# Mutating a minibinder against single-stranded DNA-binding protein

The target is single-stranded DNA-binding protein, which coats and protects exposed single strands of DNA.

Target sequence: MNKIAATGRVVADAELRFTAAGDPIASFRLASDVGFGDKKTTNWFACQIWGKRGEALAPHLTKGQQVTVFGQLTLREWTNKDGVKAISPDIRVDEIELQGGKQSTAPAKDGGSAPFHVTDEMIPF

The site centers on target residues 13 to 22: the strand E15, L16, R17, F18 and T19, with D13 and A14 before it and A20, A21 and G22 after it. Nearby helical residues E55, P59 and H60 complete the surface.

The binder is an 86-residue helical minibinder that meets this site with its third and fourth helices.

Starting sequence: SGELDRLLERLERGERLSPREARRLLELIARALRRVRSMRRVVRYLRGLSMLKAQYEHDPEIAERAEEVIRQGQRRAREVFRAAHQ

The predicted pose of the binder on its target:
């Protein structure tokens, strides 16, 4: 068992998919930066939010949306069409916070934007 | 359309649709997606498409067509959402 917390931006609009049984899954990719300046690198996570919460949130998870996810990390091995093995860092999301507005160029590294809470407009969809 | 709703209801109850019915439902949903303005309907269509694709996971022709219509539905969902929030 593990717990990961990652902050970043949604790379492309989330897709709402369903299992064979019709259970909803919101899928999106998260770009999470580590480091600063020339040393900055980006981790790309494949995120899934299961259930009704994912169904309600998926339309709000648009390209550029800033989020913080909390969940379980799995390092999934896969093979591309050329036969090359790769690792996908997959997060099954337990909790997510949508951080509202565009992130301005912040002057302090410790000062992030305030957490954006899901409102009634975002839940009753 | 009444035919779309009837086929979709049968699928939602867990009934396995025949290949002919599956192809028909895919065609009907693809047409409906071009004009649908309700996010609730788009979500219902996407759910049905995923269930249908699962019924035919070993039939590449139907499964690939279902995935194409799913992609169409994802695009339409974005359009419907944007229209509701502008």

All structures and binding outcomes here are computed predictions, and none is an experimental measurement. Each step makes a mutation in the working design, meaning the best one so far, and is compared against it.

## Step 1: M51->R

With M51->R, the design is predicted to bind worse. The methionine, in helix 3, rests against target G22, whereas arginine only grazes A20, A21 and G22. Binder R47 gains a salt bridge to target E55 and binder S50 a hydrogen bond to the F18 backbone, but binder V43 loses target L16. These small target residues offer no charge to pair with, which probably makes the spot a poor home for arginine. Methionine stays.

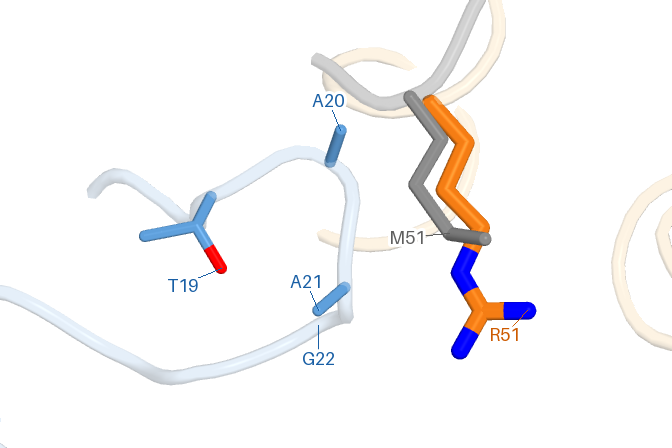
M51->R beside target T19, A20, A21 and G22, with the old side chain in gray, the new one in orange and target residues in blue. The close-ups each come from a single predicted structure, whose polar contacts are dashed; some don't hold up in repeat predictions, and the text doesn't count them.

## Step 2: Q74->N

Q74->N leaves computed binding about the same. In helix 4, glutamine lies against target E15 and hydrogen bonds to the L16 backbone, and the shorter asparagine does both too. The pose shifts, however. Binder R78 gains a hydrogen bond to the backbone of target A14, while binder R47 loses its hydrogen bond to target G22 and M51 loses its packing there. The changes seem to cancel, and Q74 is retained.

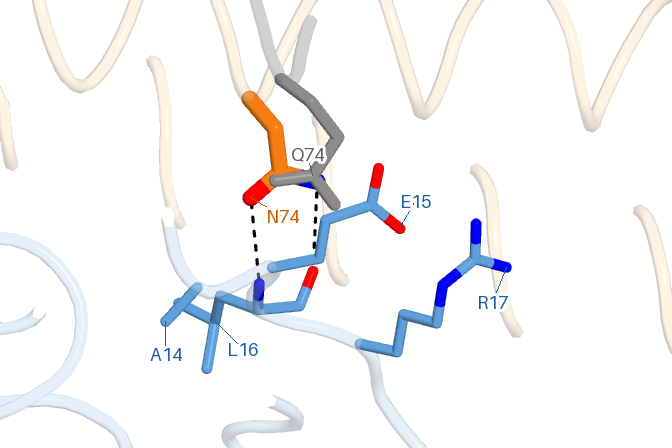
Q74->N with target A14, E15, L16 and R17.

## Step 3: R47->E

R47->E is strongly disfavored by the calculation. This helix 3 arginine lies against target F18 and G22 and hydrogen bonds to the G22 backbone. With glutamate, no reliable binding pose emerges. Glutamate cannot donate that bond and would bring negative charge near target E55, either of which could contribute.

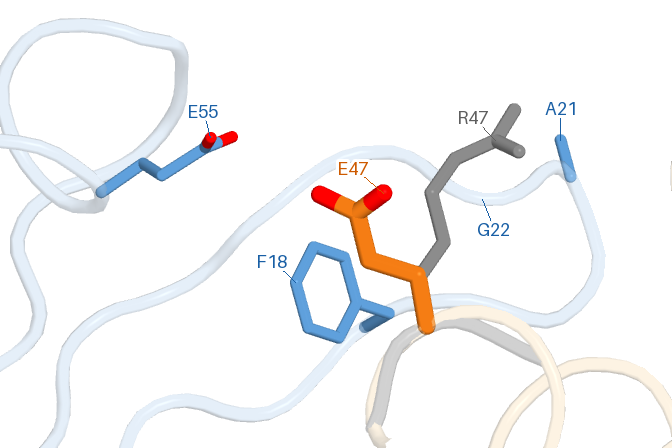
R47->E overlaid on the earlier pose, near target F18, A21, G22 and E55.

## Step 4: R47->Q

R47->Q also comes out far behind in the prediction, again without a convincing pose. Glutamine is neutral, so charge repulsion cannot be the whole explanation at this position. It can donate hydrogen bonds, but may be too short to lie along target F18 and still reach the G22 backbone.

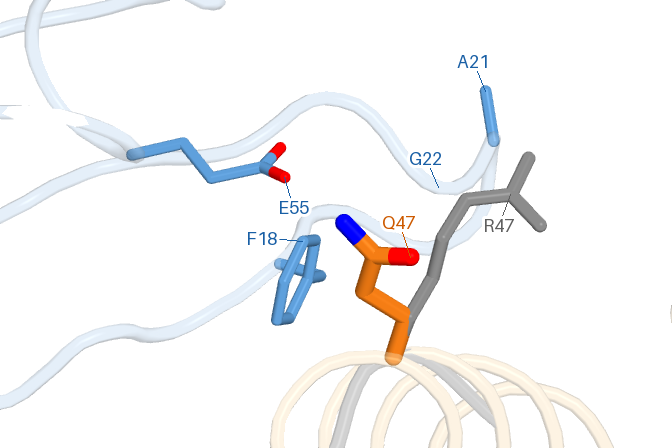
R47->Q placed on the earlier pose, with target F18, A21, G22 and E55.

## Step 5: R47->L

The R47->L variant is expected to be a much weaker binder, and its placement on the target is uncertain. Leucine could in principle pack against target F18, but it has no polar tip for G22. Hydrophobic contact alone apparently cannot replace the arginine, which remains.

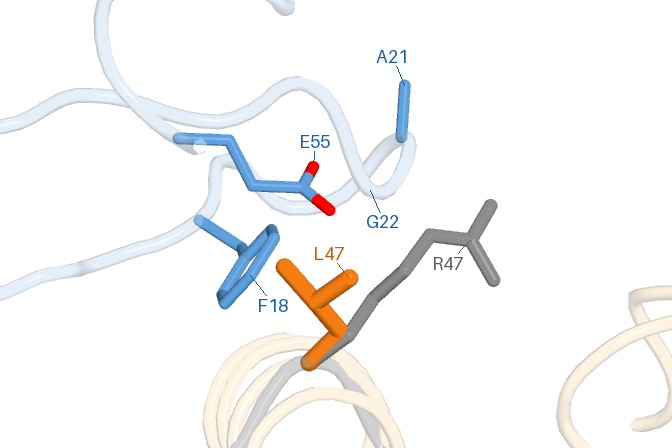
R47->L superimposed on the earlier pose, beside target F18, A21, G22 and E55.

## Step 6: R78->E

Computed binding drops sharply with R78->E. The helix 4 arginine packs against target D13 and forms a salt bridge with it, while the glutamate variant finds no dependable pose. The likely cause is that an attractive pair becomes two neighboring negative charges. R78 stays.

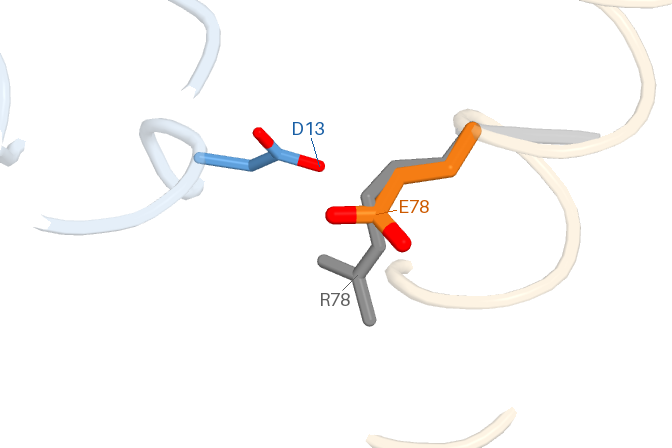
R78->E laid over the earlier pose, opposite target D13.

## Step 7: L46->P

L46->P is predicted to bind far worse. Leucine sits within helix 3 and touches the ring of target F18; with proline, the complex cannot be modelled with confidence. Proline lacks the backbone NH a helix needs, so it may distort the segment carrying R47 as well as removing a hydrophobic contact. The mutation is dropped.

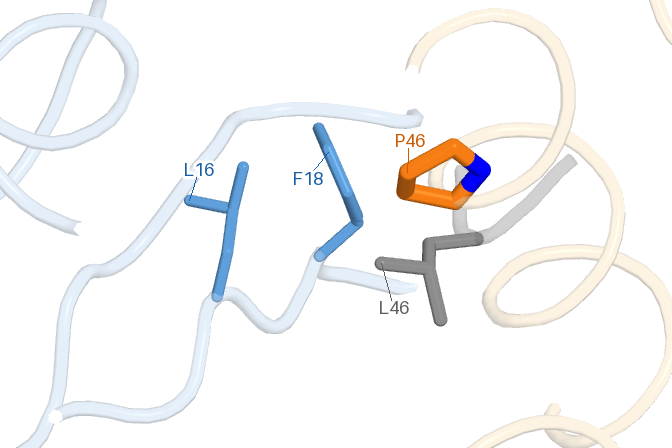
L46->P shown on the earlier pose, with target L16 and F18.

## Step 8: S50->G

S50->G is strongly favored by the calculation. The helix 3 serine packs against target F18, while glycine makes only glancing contact with F18 and T19. The contacts alone do not explain the gain. One possibility is that serine crowds the ring, and removing its side chain lets the helix sit more comfortably, despite glycine's usual cost to helix stability. The working design now carries G50.

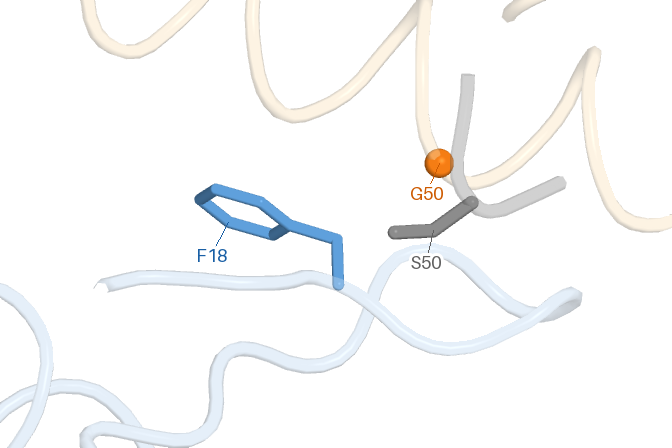
S50->G next to target F18.

## Step 9: M51->R

Repeated on the G50 background, M51->R sends computed binding far down. Methionine still contacts target G22, but this time the arginine variant has no credible pose. Both backgrounds thus point the same way, suggesting that an uncharged side chain better suits this part of the target. M51 is kept.

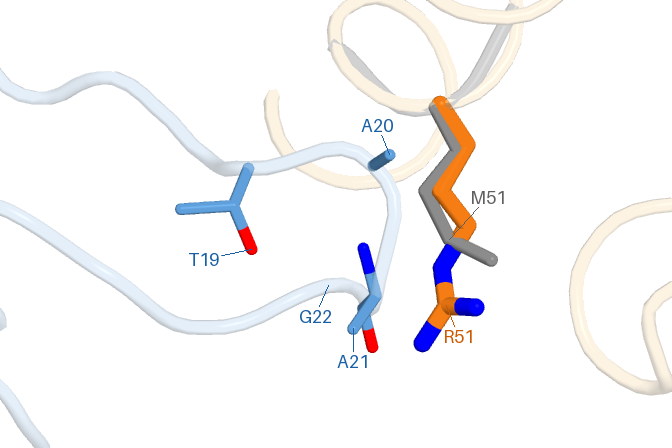
M51->R overlaid on the earlier pose, near target T19, A20, A21 and G22.

## Step 10: M39->L

M39->L comes out well behind in the prediction, by a large margin. This helix 3 methionine touched target F125 in the starting design but has no consistent partner in the working design. Leucine packs on target F18, with the binder in a different pose. That new contact therefore belongs to another, apparently poorer, arrangement. Why such a conservative mutation changes the pose is unclear, and M39 stays.

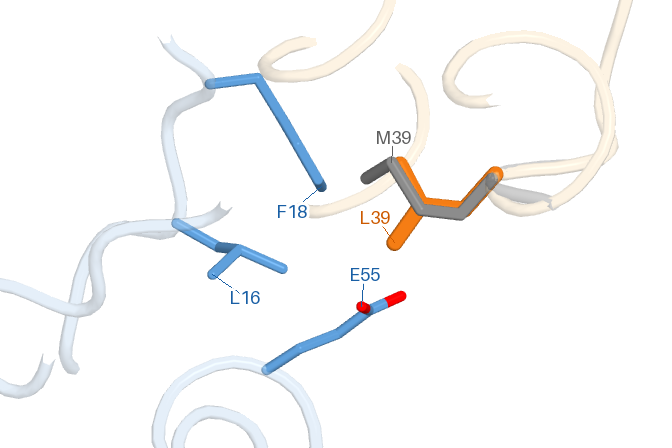
M39->L with the old binder laid onto the new pose, near target L16, F18 and E55.

## Step 11: L33->A

The calculation is essentially indifferent to L33->A. The position is in helix 2, and neither leucine nor alanine makes a lasting contact with the target, which fits the outcome. This says little about the stability of the binder itself. The working design keeps leucine.

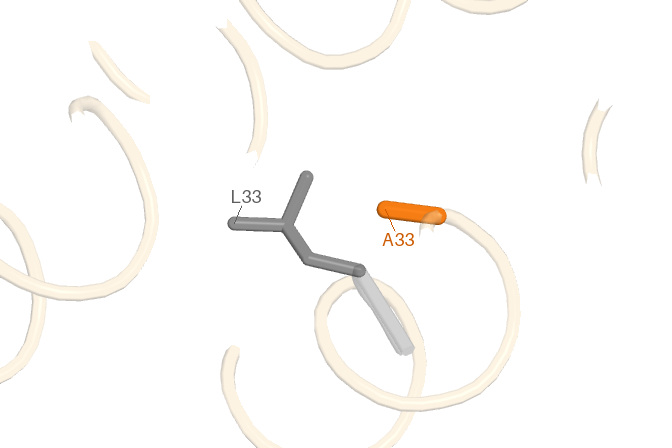
L33->A, with no target residue close enough to be drawn.

## Step 12: A77->L

A77->L is expected to give a stronger binder. Alanine, in helix 4, has no steady contact with the target, but leucine reaches L16. Binder M39 also comes to rest on target P59. The larger side chain plausibly fills spare room against a hydrophobic surface, and leucine suits a helix well. L77 joins G50 in the working design.

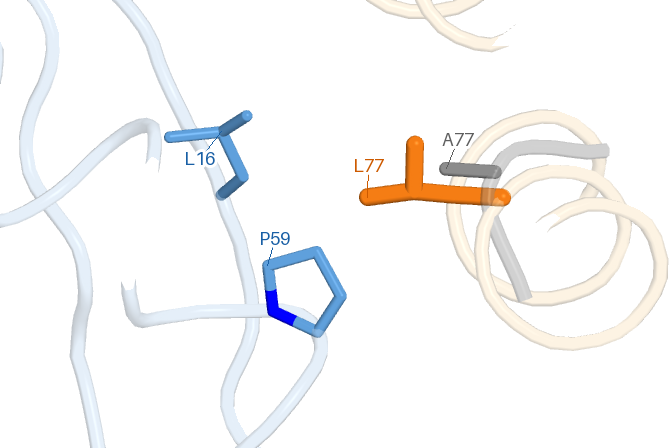
A77->L with target L16 and P59.

## Step 13: R47->L

With G50 and L77 in place, R47->L is again heavily disfavored by the calculation. Arginine still packs on target F18 and G22 and bonds to the G22 backbone, while leucine yields no trustworthy pose. The gains elsewhere do not seem to have reduced the dependence on R47.

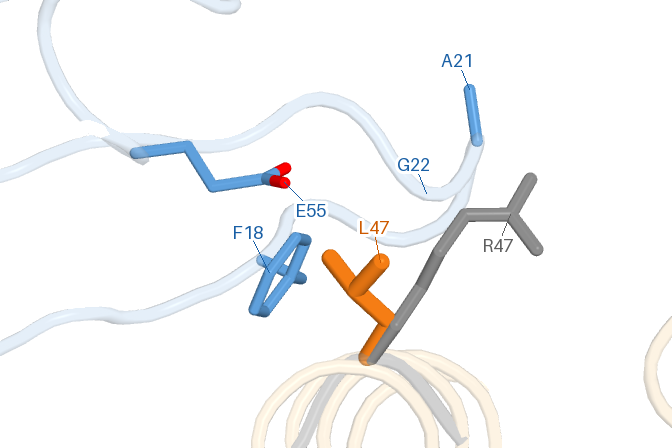
R47->L placed on the earlier pose, beside target F18, A21, G22 and E55.

## Step 14: Q74->N

This time Q74->N is predicted to bind much worse. Glutamine retains its packing on target E15 and its hydrogen bond to the L16 backbone, but the asparagine variant has no well-defined pose. In step 2, asparagine kept these contacts in a shifted pose, and perhaps the design with G50 and L77 cannot accommodate that shift. A mutation that is neutral on one background can be costly on another. Q74 stays.

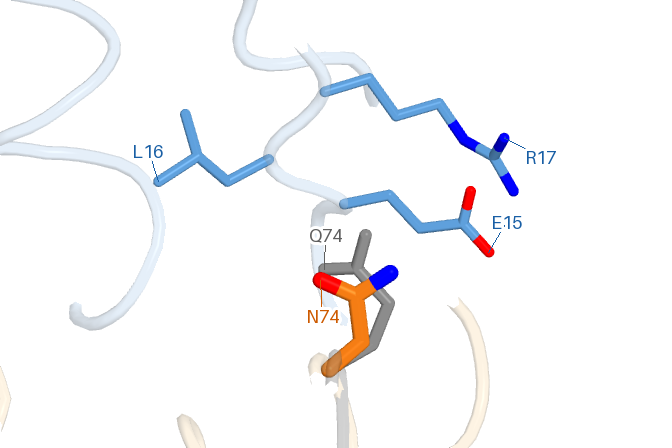
Q74->N superimposed on the earlier pose, with target E15, L16 and R17.

## Step 15: I70->F

Computed binding falls steeply with I70->F. The helix 4 isoleucine only brushes target R17, and phenylalanine packs against it. Aromatic rings often pair well with arginine, but here the pose shifts and binder R47 loses its hydrogen bond to target G22. The added bulk probably pushes the binder out of its preferred position, so I70 is retained.

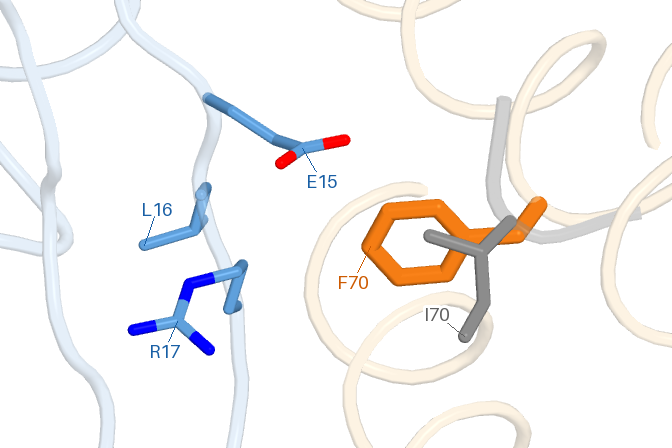
I70->F near target E15, L16 and R17.

## Step 16: L46->M

L46->M comes out roughly level in the prediction. Methionine packs against target F18 as leucine does, although binder M39 loses target P59 and binder V43 loses target L16. A flexible hydrophobic side chain of similar size appears acceptable here. With no clear gain, leucine remains.

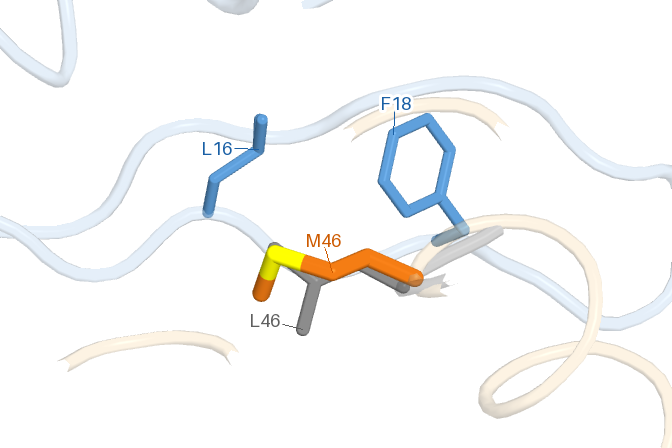
L46->M against target L16 and F18.

## Step 17: L46->F

The L46->F variant is expected to be a far weaker binder. Phenylalanine touches target L16 as well as F18, binder R47 gains a salt bridge to target E55, and binder I70 packs on target R17. Meanwhile, the M39 and V43 contacts lost in step 16 disappear again, along with R47's hydrogen bond to target G22.

Methionine gave up those two packing contacts at no evident cost, so the rigid ring's bulk and the lost hydrogen bond are the likelier causes. That bond cannot be the only consideration, since step 2 lost it without a net penalty, though another backbone bond formed there. L46 stays.

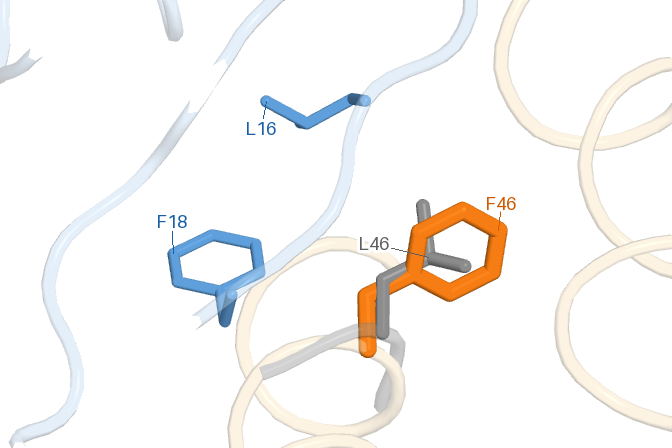
L46->F against target L16 and F18.

## Step 18: R47->V

R47->V is predicted to bind far worse, with no pose that can be relied on. Valine is short, branched and poorly suited to helices. It cannot donate arginine's hydrogen bond to target G22 and would offer less surface to F18. Arginine is kept.

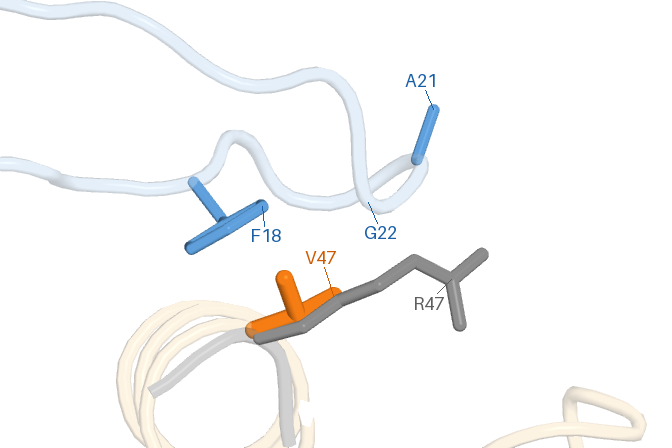
R47->V overlaid on the earlier pose, near target F18, A21 and G22.

## The final design

The best design overall is S50->G + A77->L. It is predicted to bind far better than the starting design, and its interface is modelled with confidence.

Final sequence: SGELDRLLERLERGERLSPREARRLLELIARALRRVRSMRRVVRYLRGLGMLKAQYEHDPEIAERAEEVIRQGQRRLREVFRAAHQ

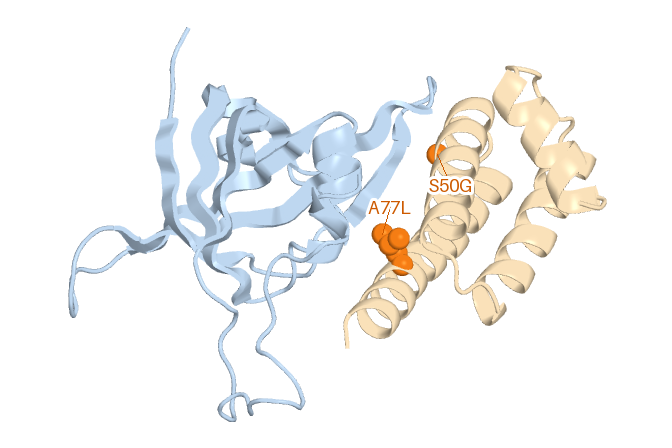
The whole final complex, with the target in pale blue, the binder in pale orange and the mutated positions, S50->G + A77->L, as orange spheres.

## What this target wants from a binder

The predictions favor a binder that fits closely along the target's D13 to G22 stretch and hydrogen bonds to its backbone. Arginine at binder position 47 lies on target F18 and reaches G22, and glutamate, glutamine, leucine and valine all fall far short of it. Glutamine at 74 bonds to the backbone of target L16, and arginine at 78 pairs with target D13.

Around these anchors, side chain size matters. The calculation favors glycine at 50 beside target F18, leucine at 77 against L16, and leucine or methionine at 46. It also prefers methionine at 39 and 51, near target P59 and G22, to the replacements tried.

Other modelled contacts are untested by mutation: binder V43 on target L16 and E55, A54 on A20, F81 on P59 and H60, and E67 in a salt bridge with R17. Binder K53 sits close to the like-charged target R17, with unknown effect.

The predictions argue against glutamate at 47 or 78, arginine at 51, proline at 46, phenylalanine at 46 or 70, and asparagine at 74 once G50 and L77 are present. An added contact is no guarantee of better computed binding, especially when it comes with a disturbed pose or a lost backbone hydrogen bond.